The target is a RICIN domain-containing protein from an unclassified Streptomyces.

Target sequence: MAGSPPDGVYLVRNDASGLYMELADANLGPNVPIVGAIASKLAGQQWEVTAFHDDDPTEAGDDNAYTIKSKVGDVYVGERASRRIPPRLGSRATPTAWIIEYVDEGTVRVRSPRSGDVFDLSGGDDGPEILLVEWNGRATQRWILEAV

Starting nanobody (VHH) sequence: QVQLVESGGGLVQAGGSLRLSCAASGNISGKIRMGWYRQTPGSQRELVATIGGRNLDDAGNTNYVDSVKGRFTISGDNAKNTVYLQMSSLKPEDTAVYYCNLAKYDVSSGDVYNYWGQGTQVTVSS

Here is the predicted structure of the unmutated complex.
Amino acid sequence: MAGSPPDGVYLVRNDASGLYMELADANLGPNVPIVGAIASKLAGQQWEVTAFHDDDPTEAGDDNAYTIKSKVGDVYVGERASRRIPPRLGSRATPTAWIIEYVDEGTVRVRSPRSGDVFDLSGGDDGPEILLVEWNGRATQRWILEAV
Amino acid sequence: QVQLVESGGGLVQAGGSLRLSCAASGNISGKIRMGWYRQTPGSQRELVATIGGRNLDDAGNTNYVDSVKGRFTISGDNAKNTVYLQMSSLKPEDTAVYYCNLAKYDVSSGDVYNYWGQGTQVTVSS
């Protein structure tokens, strides 16, 4: 699959569960969990996904880098301040860069440029929180971007 | 460090036009994105328009919220490190404080730096 997702506002649906990426309780505080939740389509599940690009024509940089901002307010998807393993997603007041890349015709993975770990919604003992874990190719790590 | 200064706001009648300017100064090298947001009292800041890349003259790197498509145009002037928001067919619901935003991505560190201007008031009277 060539190309990158266009800038826009998206619902972000997990391919395994059908649950949507959500800012817990639409809470604008720092370190608020980012969770999978049943579709509400409200602002807490709407994300401004906006690319960086470099117009230097000589070499492509990391062309798939984005920030993911809540439509609720001025908070961004980042890594939660926590000692828990694996790391979890949380809200941050400052933006974090994420690599968004197609992994098949209809799904993306979302990858940390620092660690290479990806967004994973597997549930279980970790509850509804989205985790950062090593890429394993399973549907829990694949996401569908639905333009709002 | 980056500083952003907005200008061009004011009072205008419905159906009228305004042009906002945002002059950026400081360390603006690297992968950047600039844009305009707006905020009304009691609400959160909302996206209006973005223009990406170091070539601020390139209209092909623009994005708009649906409510302003066809009415607002974001553009840039690389020589002045300035972006503009041309607002036409203004409606009372466009009344807000308009903020300029610059985001800068440092590929080597993986860090993103985010800068906001002080805001400029736009008031559209009926």

Every structure and every verdict on binding here comes from computation rather than from experiment.

What happens when A103V enlarges a small side chain in the binder's CDR3?

Prediction: The modelled interaction gets stronger, and this candidate becomes the incumbent, the design on which the next change is made. Alanine and valine both rest against target F52, but valine's extra methyl groups probably fill the space beside the ring better. Binder K31 also gains contact with F52, while binder V112 loses it.

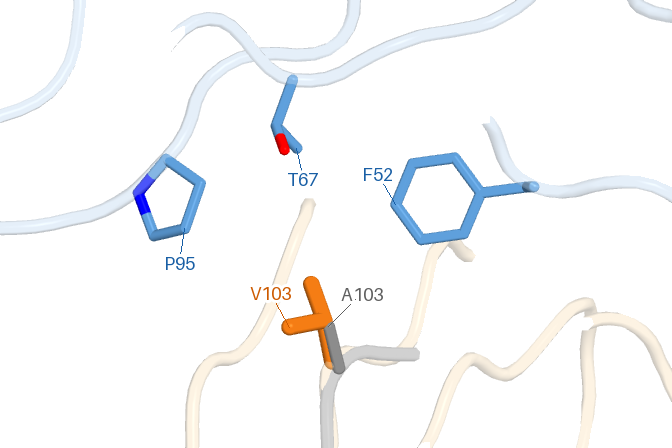
A103V is shown with the old side chain in gray, the new one in orange, and target F52, T67 and P95 in blue. The close-ups each come from a single predicted structure, whose polar contacts are dashed; a bond that most other predictions lack is treated as absent in the text.

How does the binder respond to Y105F, which removes a hydroxyl from CDR3?

Prediction: This candidate is expected to be a weaker binder than the incumbent, so Y105 stays. Either ring lies against target F52, A65 and A97, and binder K31 adds a contact with target D54. The contacts do not explain the loss, though the comparison suggests that the hydroxyl contributes something.

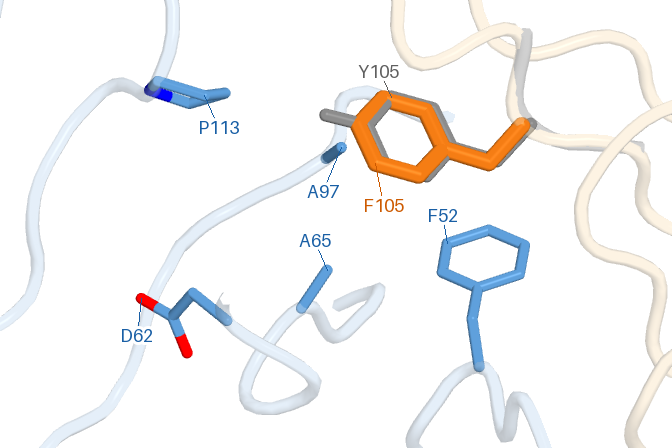
Y105F appears with target F52, D62, A65, A97 and P113.

What does S109V do by putting a hydrophobic side chain in place of a CDR3 serine?

Prediction: The change is predicted to be tolerated, without gain, and S109 remains. Both residues only graze target R114, so valine presumably finds little surface to bury.

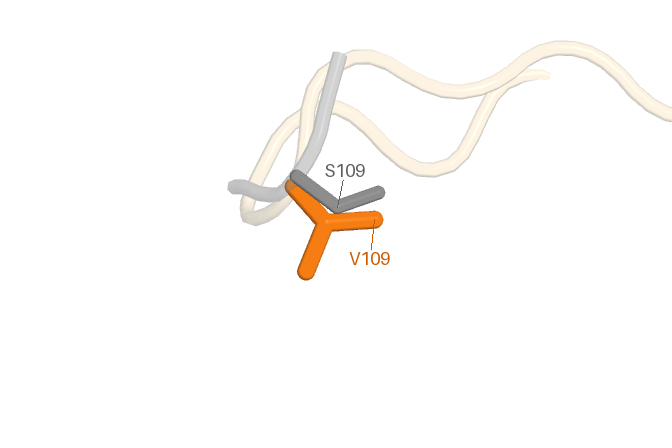
S109V is shown with no target residue near enough to draw.

What if Y105L exchanges the CDR3 tyrosine for an aliphatic side chain?

Prediction: The candidate underperforms the incumbent in silico and is dropped. Leucine still meets target F52 but gives up tyrosine's contacts with A65 and A97. Being hydrophobic appears to be insufficient here.

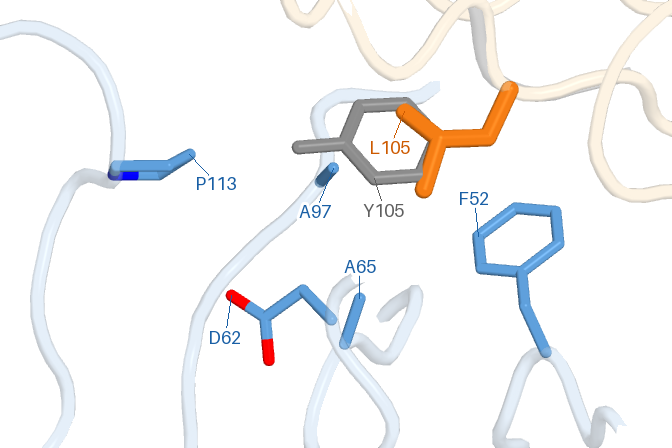
Y105L is seen among target F52, D62, A65, A97 and P113.

How does R33P, which brings proline into CDR1, affect the complex?

Prediction: The change is predicted to be severely damaging, and the incumbent stands. Binder R33 lies against target T50 and F52 and hydrogen-bonds to the T50 backbone and to T67. With proline, the binder cannot be placed reliably on the target. Proline cannot donate those hydrogen bonds and may also distort the local backbone.

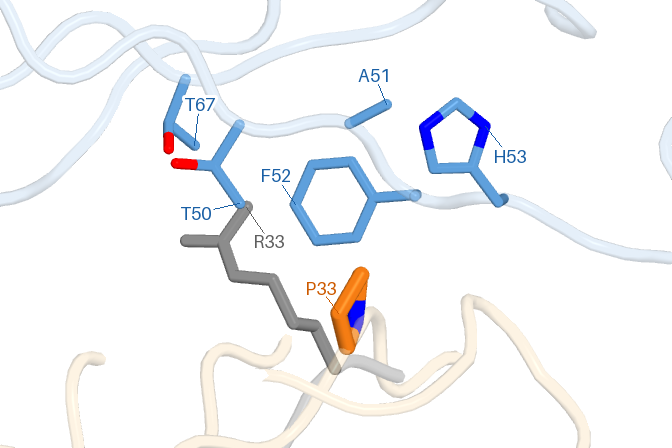
R33P is laid onto the earlier design's pose, beside target T50, A51, F52, H53 and T67.

What comes of G110Y, which gives a CDR3 glycine position an aromatic ring?

Prediction: This candidate outperforms the incumbent in silico and replaces it, carrying A103V along. Glycine offers only a backbone hydrogen bond to target R114. Tyrosine keeps that bond and settles against target P113 and R114, while binder S109 gains its own backbone hydrogen bond to R114. Proline and arginine both offer good surfaces for an aromatic ring, so the packing and the added bond may each help.

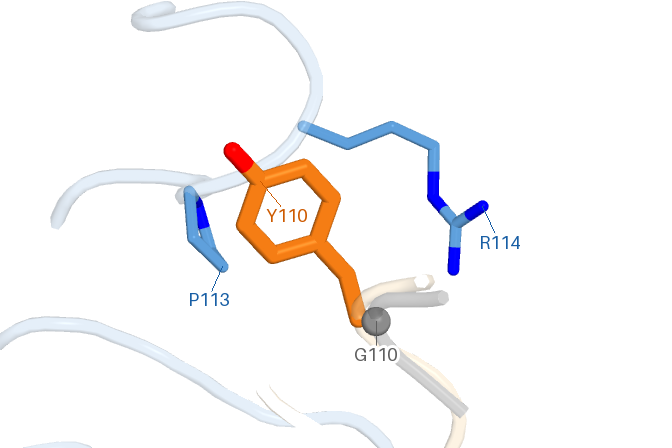
G110Y is shown next to target P113 and R114.

What about a tyrosine elsewhere in CDR3, through K104Y?

Prediction: The modelled interaction is essentially unchanged, so K104 is retained. Lysine and tyrosine each just brush target F52, suggesting that this side chain has little part in the interface.

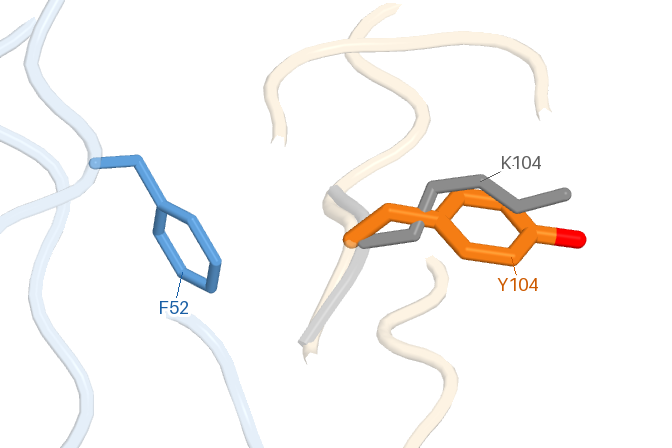
K104Y is drawn with target F52.

How does the design fare with N114Y, which trades a CDR3 amide for a phenol?

Prediction: The modelled interaction gets much weaker, and the change is discarded. Binder N114 hydrogen-bonds to target Y76 and sits against P95. Tyrosine contacts target T94 and P95 but loses the hydrogen bond. A compact polar group probably fits here in a way that a bulky ring cannot.

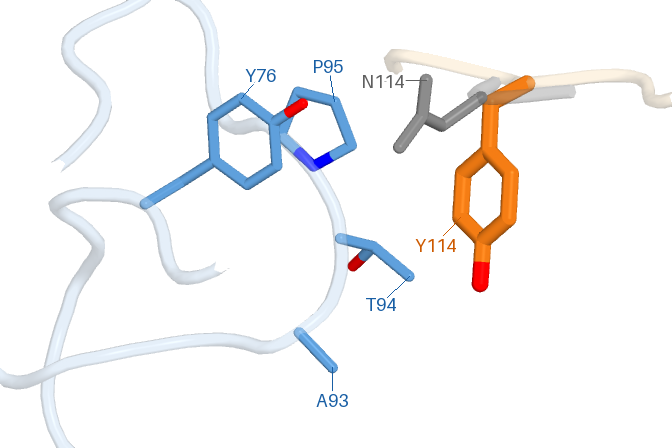
N114Y appears alongside target Y76, A93, T94 and P95.

What follows when Y105T places a hydroxyl on a short, branched side chain in CDR3?

Prediction: A weaker binder is expected, and the incumbent keeps Y105. Threonine reaches target F52 but not A65 or A97. Nearby, binder Y110 shifts its packing from target R114 to A97, and binder V112 picks up F52. If a polar group helps at position 105, it seems to need a longer side chain to carry it.

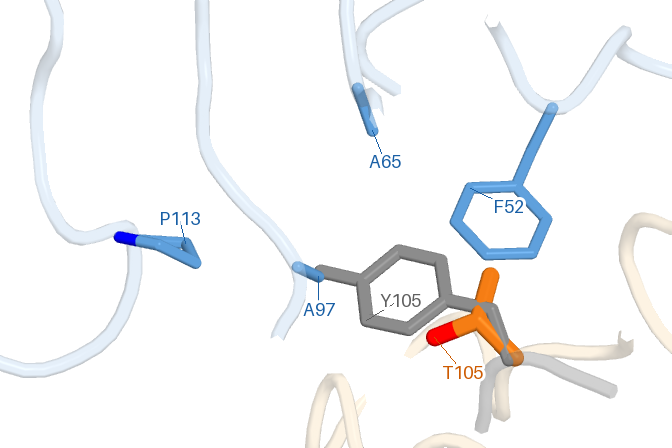
Y105T is pictured with target F52, A65, A97 and P113.

What is the effect of I32M, which swaps one hydrophobic residue for another in CDR1?

Prediction: The candidate runs level with the incumbent in silico and is not adopted. Isoleucine has only a glancing contact with target F52, and methionine skims both F52 and H53. Binder V112 gains contact with F52, to no evident benefit.

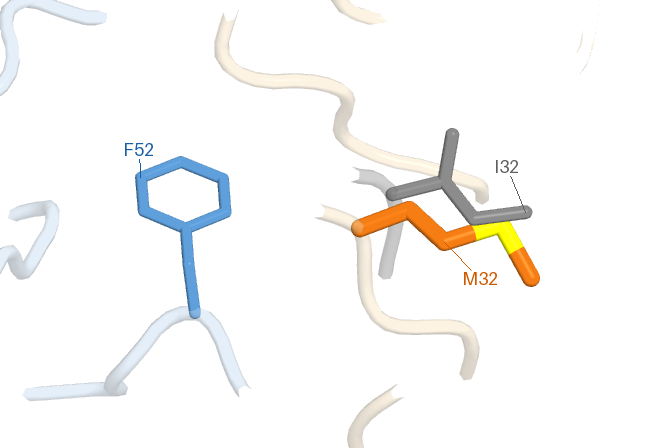
I32M is shown near target F52.

What happens if Y110P replaces the new CDR3 tyrosine with proline?

Prediction: The change is predicted to be damaging, so Y110 stays. Proline preserves both the packing against target P113 and R114 and the backbone hydrogen bond to R114. However, neighbouring binder S109 loses its backbone bond to R114. That bond arrives with tyrosine and leaves with it, which suggests that position 110 influences the shape of the loop.

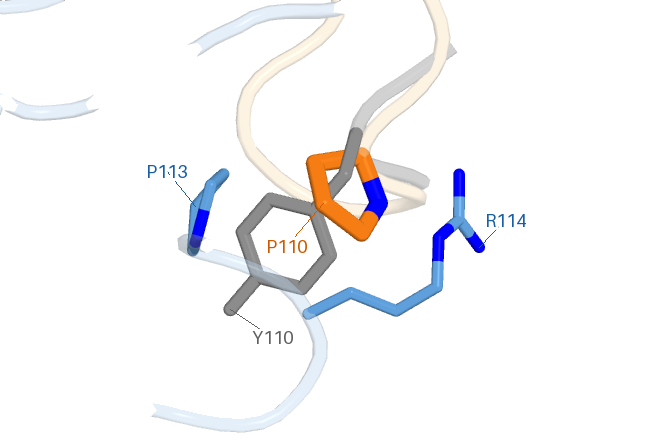
Y110P is seen beside target P113 and R114.

How does R54K, an exchange of positive residues in CDR2, play out?

Prediction: Binding is expected to stay about the same, and the incumbent holds. Binder R54 forms a salt bridge with target D54, whereas lysine pairs with target E59. On this acidic stretch, one ion pair plausibly substitutes for the other.

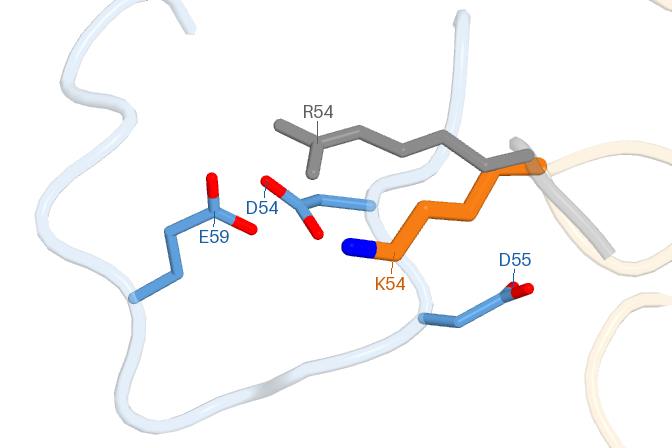
R54K appears with target D54, D55 and E59.

What does removing a negative charge from CDR2 with D58S do?

Prediction: The modelled interaction hardly shifts, and D58 remains. Binder D58 sits close to the similarly charged target D55, which serine scarcely contacts. Relieving that repulsion might seem useful, but water may already screen the two charges.

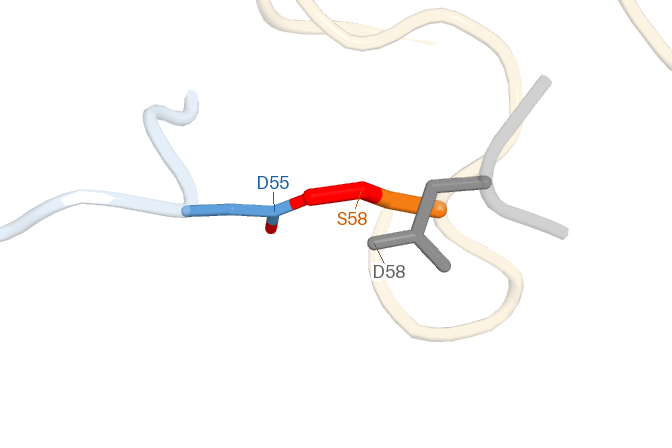
D58S is drawn beside target D55.

And if Y105K puts a long, positively charged side chain into CDR3?

Prediction: The change is predicted to be tolerated, though with no advantage, so Y105 is kept. Lysine contacts target F52 and A65 but not A97. Binder Y110 moves onto A97, losing its packing and backbone bond with target R114, and binder V112 gains F52 as binder K31 loses it.

Lysine thus matches tyrosine where phenylalanine, leucine and threonine fall short. One reading is that this position prefers a long side chain with a polar tip, although the surrounding rearrangements make that uncertain.

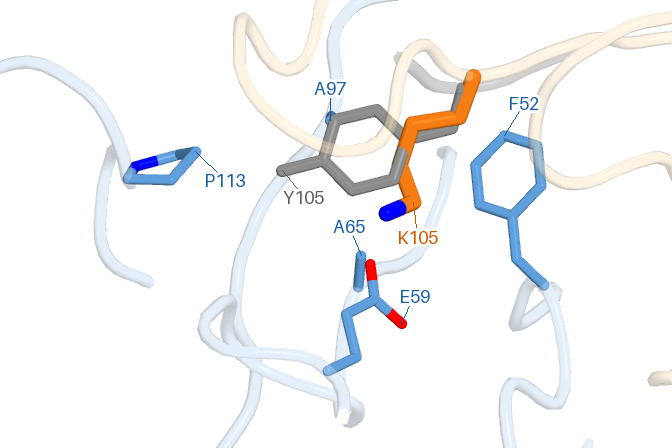
Y105K is shown among target F52, E59, A65, A97 and P113.

What results from R33H, which replaces the CDR1 arginine with histidine?

Prediction: This candidate is expected to be a stronger binder and becomes the incumbent, with A103V and G110Y retained. Histidine keeps the contacts with target T50 and F52 and the hydrogen bond to T67. It loses the bond to the T50 backbone but adds contact with A51. Elsewhere, binder V103 reaches target P95, binder Q44 leaves target G73, and binder Y110 loses its backbone bond to target R114.

A compact ring that can still hydrogen-bond may fit this surface more snugly than arginine, while supplying the polar group that proline lacks.

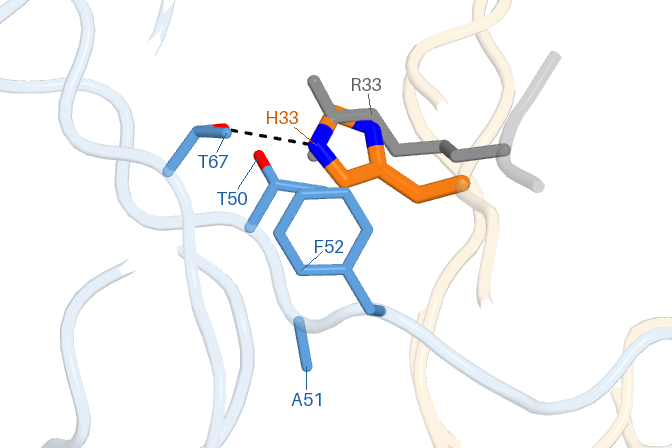
R33H is pictured with target T50, A51, F52 and T67.

How does shortening a CDR2 side chain with R54S affect the design?

Prediction: The candidate ties with the incumbent in silico, and R54 stays. In this incumbent, binder R54 uses its backbone to hydrogen-bond to target H53. Serine makes only faint contact with target F52, H53, D54 and P57, while binder I32 comes to rest on H53, perhaps compensating. Together with R54K, this suggests that arginine is not essential here.

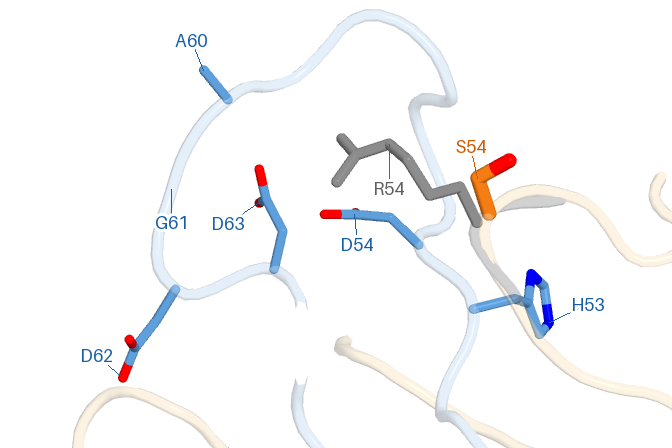
R54S appears with target H53, D54, A60, G61, D62 and D63.

What happens when V112E introduces a carboxylate into CDR3?

Prediction: A far weaker binder is expected, and V112 is kept. Valine nestles among target F52, P95, T96 and A97, whereas the glutamate candidate yields no dependable bound arrangement. The likely cost is stripping water from a charged group to fit it against a largely nonpolar patch.

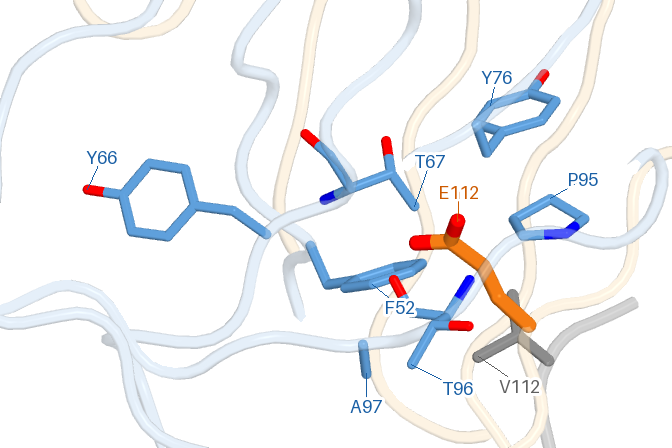
V112E is overlaid on the earlier design's pose, with target residues including F52, P95, T96 and A97.

What does S29G do by removing a side chain from CDR1?

Prediction: The change is predicted to be neutral and is not carried forward. Serine only grazes target D55, and glycine has no lasting contact with the target, so there is probably little to lose or gain.

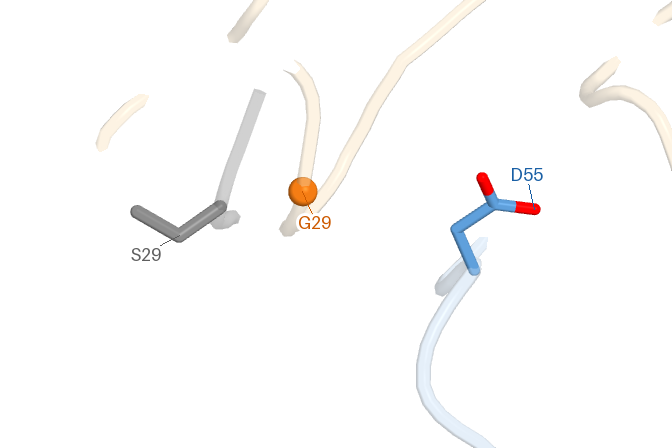
S29G is shown with target D55.

The best design overall combines A103V, G110Y and R33H. It far outperforms the starting nanobody in silico, and its interface is predicted with confidence.

Final sequence: QVQLVESGGGLVQAGGSLRLSCAASGNISGKIHMGWYRQTPGSQRELVATIGGRNLDDAGNTNYVDSVKGRFTISGDNAKNTVYLQMSSLKPEDTAVYYCNLVKYDVSSYDVYNYWGQGTQVTVSS

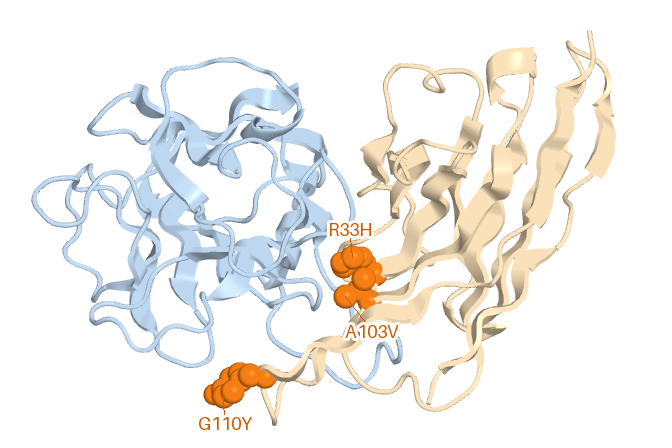
The whole final complex shows the target in pale blue and the binder in pale orange, with side chains that differ from the start as orange spheres.

The predictions favor a binder that surrounds target F52 and covers the neighbouring P95 and A97. Valines suit binder positions 103 and 112 on this nonpolar patch. Position 105 does best with a long, polar-tipped side chain, either tyrosine or lysine. At position 33, histidine is favored, combining close packing with a hydrogen bond to target T67.

Around that core, the models favor binder Y110 against target P113 and R114, with binder S109 hydrogen-bonding to R114 through its backbone and binder D111 supplying a salt bridge. The small amide of binder N114 serves target Y76. The CDR1 and CDR2 backbones hydrogen-bond to target H53, and binder K31 pairs with target D54. In the binder's framework, Y37 bonds to target E48 and R45 pairs with target D74, though neither position is varied here.

The predictions argue against proline at binder position 33 or 110, a negative charge at 112, a bulky ring at 114, and phenylalanine, leucine or threonine at 105. The changes tried at binder positions 29, 32, 54, 58, 104 and 109 make little computed difference, so the side chains to protect are those facing the target's F52 patch, Y76, P113 and R114.